Q: What is the target?

A: A PqqD family protein from the Terrabacteria group, possibly just one domain of it. The binder is a nanobody.

Q: These are the starting sequences, each numbered sequentially along its chain.

Target: MVSMRVSLPADVLVRRLKTESVLLSLRSEQYFGLDAVGTRMWEVLTTSESVEAACTLLLGEYDVEAAVLRQDALNLIAELVRHGLLETSDE

Nanobody: QVQLVESGGGLVQAGGSLRLSCAASGSGFSSKIAGWYRQAPGKQRELVAAINPYGSINYADSVKGRFTLSRDNAKNTVYLQMNSLKPEDTAVYYCNVHRFIEYWGQGTQVTVSS

A model of the two together, with the target as the first chain:
Amino acid sequence: MVSMRVSLPADVLVRRLKTESVLLSLRSEQYFGLDAVGTRMWEVLTTSESVEAACTLLLGEYDVEAAVLRQDALNLIAELVRHGLLETSDE
Amino acid sequence: QVQLVESGGGLVQAGGSLRLSCAASGSGFSSKIAGWYRQAPGKQRELVAAINPYGSINYADSVKGRFTLSRDNAKNTVYLQMNSLKPEDTAVYYCNVHRFIEYWGQGTQVTVSS
């Protein structure tokens, strides 16, 4: 977990709609919406060196306990990976 | 996966009442924001009412005092009680449930005749 990274798969398209976003899997041809918080979490997760780095940044943006944020991030990652909308790798 | 099943729409005369229900399958309903949007022909979809996990409710100005939103976490269901209905309330009503990922119902038609 500490050194885990996430990345956007090449076959996923993202469209930003103001504060929300829509993800399209080209492989499954399914659409998935993210609300405002989900969009921000996704952005930070996919642009950070690791999930831990992403969570550190997000803790500065949201008034939430660290354990709660980490569990939310892990749950979101797991759900998006299950739909083919994120990939994970270890370091 | 979350699936949303709406019911309770229909035809009603102005001044009448309807109660919409939306039953959610899957886990985590109690931790999500749940509510209703509506879309009339030729108009953009608009928020009607939403309730957060802590019970705080946000209503559109056009429905305040006439509509009441509630949730039953034991039944994974959100309800919209619509009273004093007006022809301008005519629309397709969509259930919406979200926390990070958004889920939508297929919609239920509400038609208010004058």

Where is the site?

A: It spans the target's strand residues E20 and F32 to L34, loop residue D35, and a helical surface including V37, G38, M41, D72, L76 and E79. The nanobody meets it with CDR3 residues 98 to 102. All structures and binding outcomes here are computed, and none has experimental support. Each trial is compared with the template, the best design so far.

Q: Quick check on R99F in the first trial: gain, loss, or wash?

A: A large predicted loss. Binder R99 forms a salt bridge with target D72, and with phenylalanine there, no reliable pose emerges. This design probably depends on that charge pair.

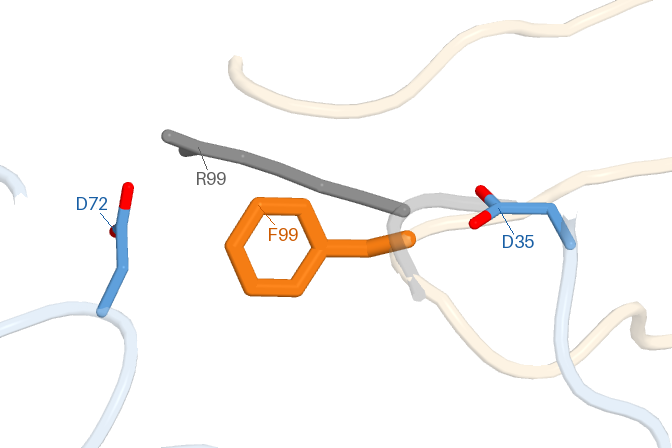
R99F laid onto the template's pose near target D35 and D72, with the old side chain gray, the new one orange and target residues blue. Here and below, any dashes link polar atoms that lie close in one sampled model; the text follows the consensus of the predictions, so the two can differ.

Q: What's the binding verdict on F100P+I101Y+Y103H?

A: Unfavorable: much weaker predicted binding, with no dependable pose. Binder F100 packs against target V37, G38, M41, D72 and L76, while its backbone hydrogen-bonds to D35. Binder I101 rests on target L76, E79 and L80, and Y103 only grazes E79. Proline lacks a backbone NH, which makes it a suspect, but none of these CDR3 mutations is tested alone.

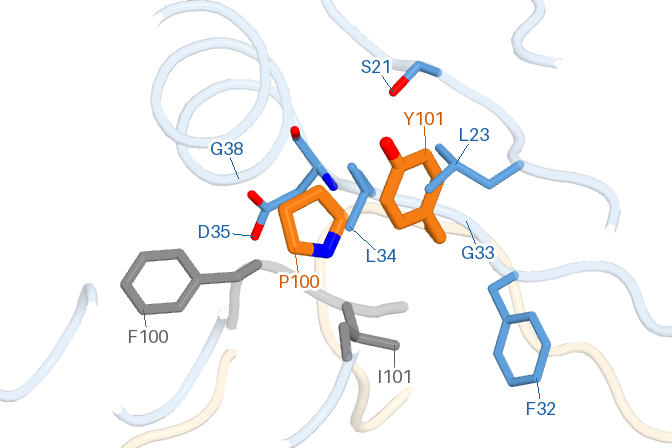
F100P+I101Y laid onto the template's pose near target F32, G33, L34 and D35.

Q: Does S31R+F100I+E102I improve binding?

A: Yes, a predicted improvement, and it becomes the template. Binder E102 sits near target E20, one negative charge beside another. Isoleucine removes that repulsion, packs against target E20, G33, L34 and D35, and keeps the backbone hydrogen bond to G33. Binder I100 retains the old contacts except target V37, and I101 picks up target F32. In CDR1, binder position 31 has no stable contact before or after. Charge relief is a plausible cause, though the mutations share the credit.

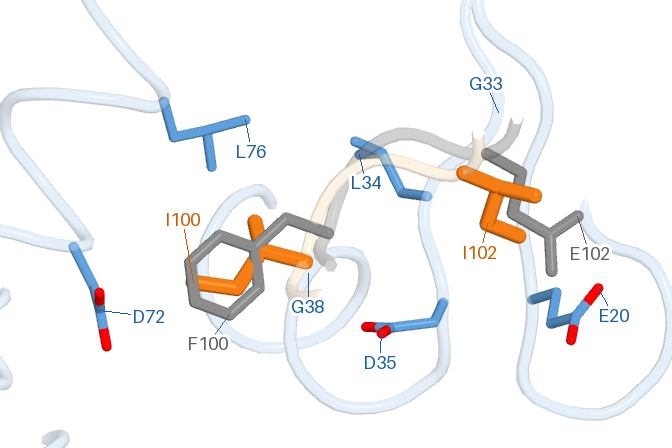
F100I+E102I with target E20, G33, L34, D35, D72 and L76.

Q: I100Y+I101H+I102L: gain, loss, or wash?

A: A heavy loss in the prediction, which settles on no clear pose. These three binder isoleucines cover the site from the target's helices to its strand. Two become more polar rings and one changes its branching, which may spoil the fit.

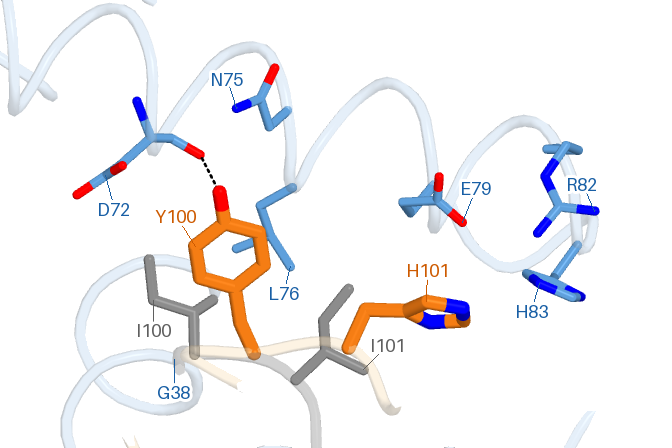
I100Y+I101H with target G38, D72, L76 and E79.

Q: What's the verdict on S56N?

A: Indifferent: no real change in predicted binding, so the template stays. Neither serine nor asparagine at this CDR2 position makes lasting contact with the target.

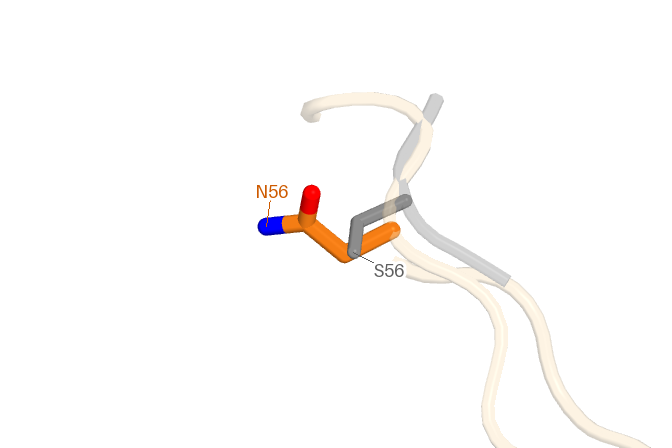
S56N, with no target residue close enough to draw.

Q: Is I33T+N52D+Y54G an improvement?

A: Yes, it is predicted to bind better and becomes the template. Binder position 33 in CDR1 and positions 52 and 54 in CDR2 make no consistent target contact before or after, so their contacts don't explain the gain. An indirect effect on loop shape is possible.

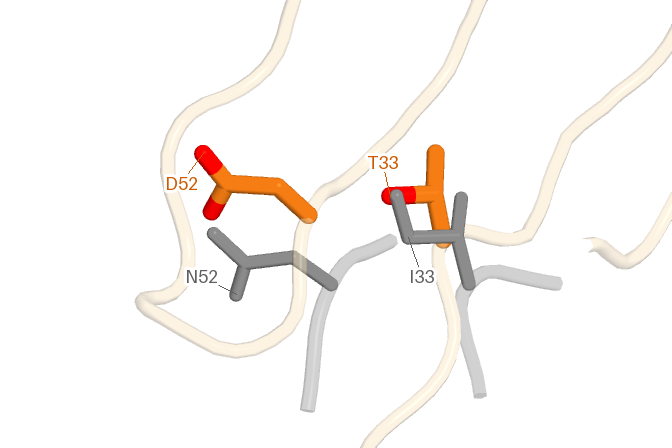
I33T+N52D, with no target residue near enough to show.

Q: Quick check on R99I: gain, loss, or wash?

A: A large computed loss. The salt bridge from binder R99 to target D72 goes, and no convincing pose remains. Isoleucine apparently offers nothing that makes up for it.

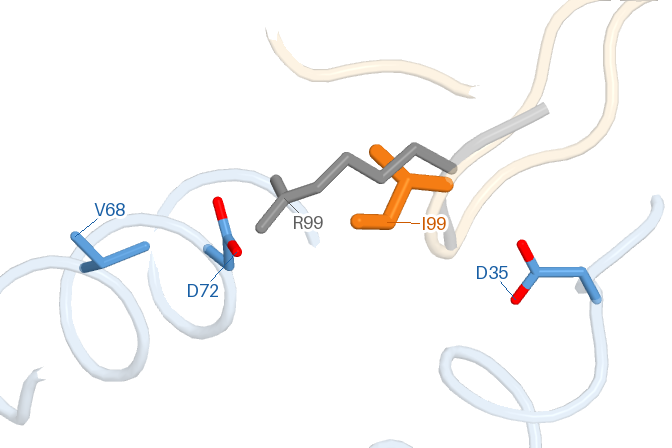
R99I with target D35, V68 and D72.

Q: What's the binding verdict on R31M+H98F+I100H?

A: Unfavorable: far weaker predicted binding and an uncertain pose. In the current template, binder R31 also forms a salt bridge with target D72, and H98 hydrogen-bonds to target D35. Methionine and phenylalanine can do neither, while histidine brings polarity to the mostly nonpolar patch under binder I100. Any of the three could be responsible.

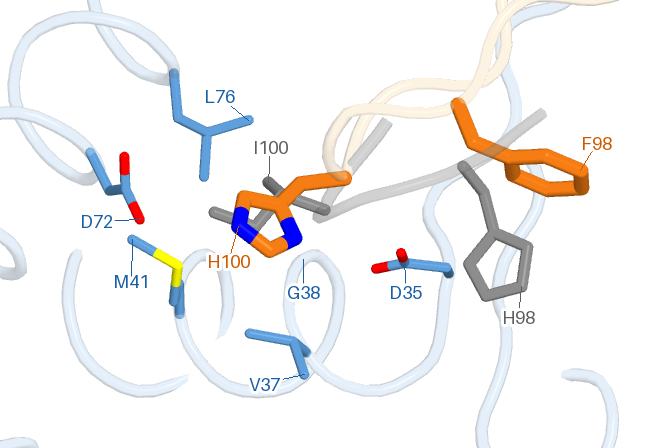
H98F+I100H with target D35, V37, G38, M41, D72 and L76.

Q: Does I102F improve binding?

A: No, the prediction shows a severe regression, with no trustworthy pose. Binder I102 lies against target E20, G33, L34 and D35. Phenylalanine is hydrophobic too, so hydrophobicity alone is evidently not enough here.

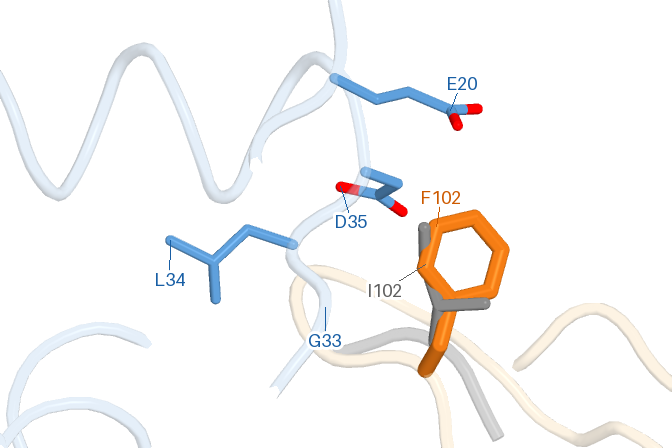
I102F with target E20, G33, L34 and D35.

Q: And K32Y+I100G+I102Y: gain, loss, or wash?

A: A predicted loss, though the pose survives. Binder G100 keeps the backbone bonds to target D35 but loses all the packing on G38, M41, D72 and L76, a likely cost. Binder Y102 keeps the old contacts and adds a hydrogen bond to target E20, so a ring can fit there in this setting. Binder I101 trades target F32 for L80, and binder position 32 has no stable contact either way.

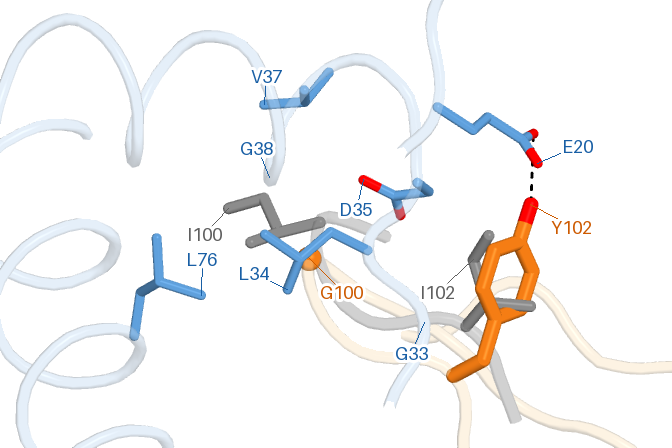
I100G+I102Y with target E20, G33, L34, D35, G38 and L76.

Q: What's the verdict on R99F in the current template?

A: Favorable: stronger predicted binding, and this is the new template. Binder F99 packs against target D72 in place of the salt bridge, and I100 gains contact with target V37. The same mutation fails badly in the starting design. One reading is that binder R31 now pairs with D72, freeing position 99 for packing, although other residues have changed too. Since isoleucine fails even with R31 present, the ring's shape seems to matter.

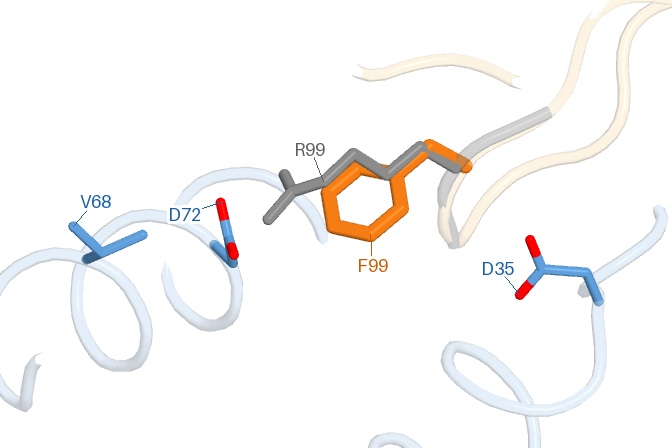
R99F with target D35, V68 and D72.

Q: Does R31Q+F99L+I100V represent an improvement?

A: No, it is predicted to be far worse, and its pose is unresolved. Glutamine removes binder R31's salt bridge to target D72, leucine replaces the ring against that same residue, and valine shortens the side chain reaching toward target M41 and L76. The losses may compound.

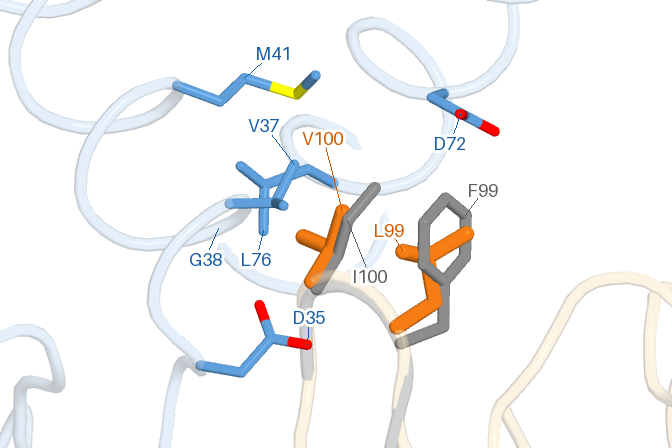
F99L+I100V with target D35, V37, G38, M41, D72 and L76.

Q: Quick check on I100S: gain, loss, or wash?

A: A steep predicted loss, leaving no reliable pose. Small, polar serine is probably a poor substitute for binder I100 against target V37, G38, M41 and L76. Size cannot be the whole story, because the earlier glycine variant keeps its pose, albeit among different neighbors.

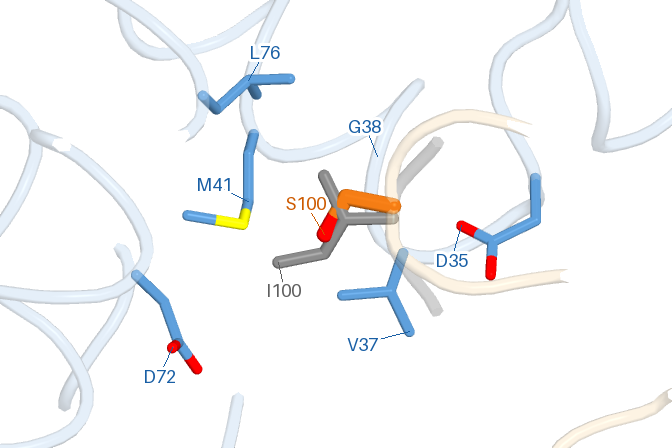
I100S with target D35, V37, G38, M41, D72 and L76.

Q: What's the binding verdict on R31G+F99L+I101M?

A: Unfavorable: much weaker in the model, with no settled pose. Target D72 again loses both its arginine partner and the ring against it. Flexible methionine also replaces binder I101 against target F32, L76 and E79, but its own effect cannot be separated.

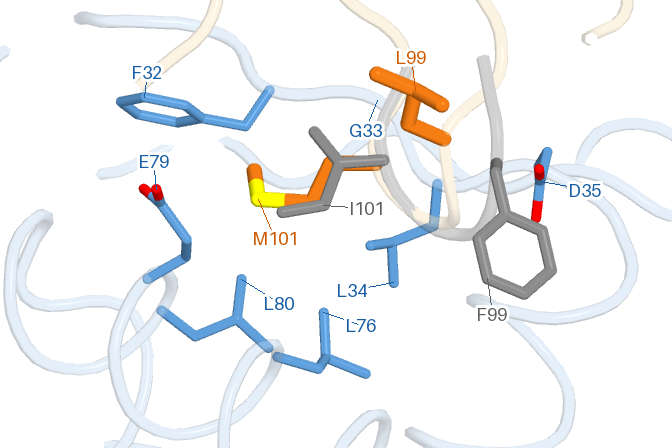
F99L+I101M with target F32, G33, L34, D35, L76 and E79.

Q: Is R31N+I100M+I102V an improvement?

A: No, a predicted regression, with the pose intact. Binder N31 makes no lasting contact, so the salt bridge to target D72 is gone. Binder M100 keeps its backbone bonds and most packing but loses target V37, while V102 keeps the contacts with target G33, L34 and D35. The missing salt bridge is a plausible main cost, though it is not isolated.

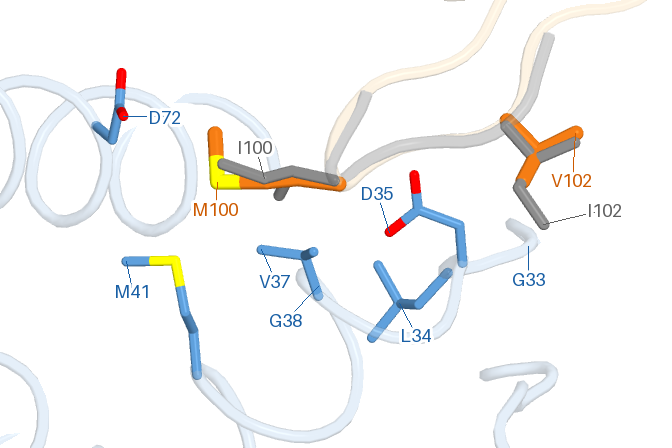
I100M+I102V with target G33, L34, D35, V37, M41 and D72.

Q: R31K+I101K+I102S: gain, loss, or wash?

A: A large predicted loss, and the nanobody adopts a different pose. Binder K101 and S102 hold no stable contacts, giving up the isoleucines' packing and the backbone bond to target G33. Binder K31 leaves target D72 to pack on target F32 and hydrogen-bond to G33's backbone. Making two packing residues polar probably unseats CDR3.

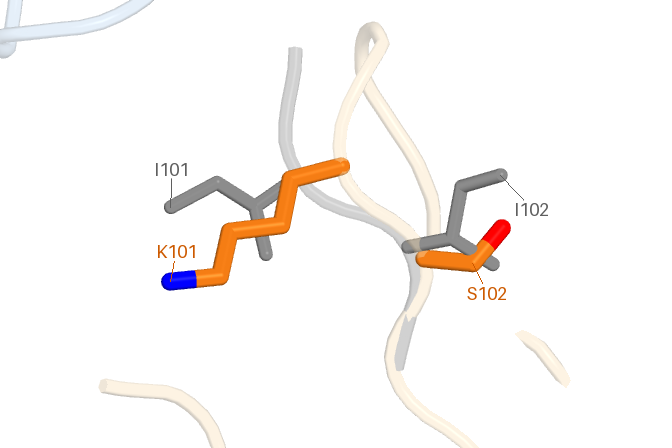
I101K+I102S, with the old binder laid onto the new pose and no target residue close enough to draw.

Q: Which design is best overall?

A: The one carrying S31R+I33T+N52D+Y54G+R99F+F100I+E102I. It is predicted to bind far better than the start, with a confidently modelled interface.

Its sequence: QVQLVESGGGLVQAGGSLRLSCAASGSGFSRKTAGWYRQAPGKQRELVAAIDPGGSINYADSVKGRFTLSRDNAKNTVYLQMNSLKPEDTAVYYCNVHFIIIYWGQGTQVTVSS

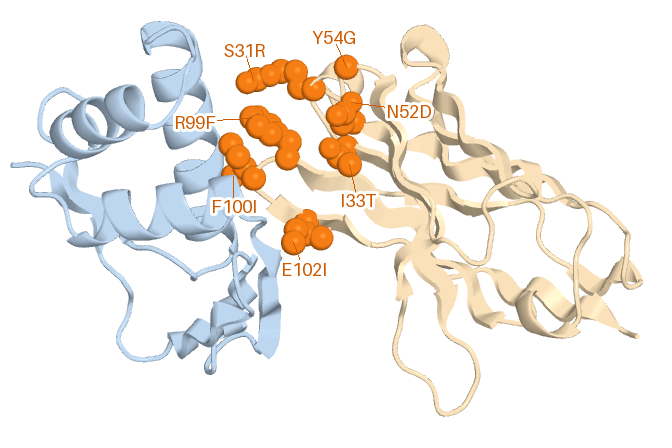
The whole final complex, with the target pale blue, the binder pale orange and side chains that differ from the start as orange spheres.

Q: What does this target want from a binder?

A: The predictions favor a CDR3 held by backbone hydrogen bonds, from binder position 100 to target D35 and from 102 to target G33, with nonpolar side chains packed around them. Isoleucine serves at 100 against target V37, G38, M41 and L76, at 101 against target F32, L76 and E79, and at 102 along the target's strand.

They also favor a positive partner for target D72, supplied in the best design by binder R31, with F99 packing alongside. Binder H98 hydrogen-bonds to target D35, and framework Q1 to target E79 and R82, though neither is tested alone.

The clearest things to avoid are isoleucine at binder position 99, serine at 100 and phenylalanine at 102. With less certainty, the predictions also disfavor leaving target D72 without a salt bridge, placing an acid beside target E20, and putting polar side chains in place of all or most of the packing isoleucines.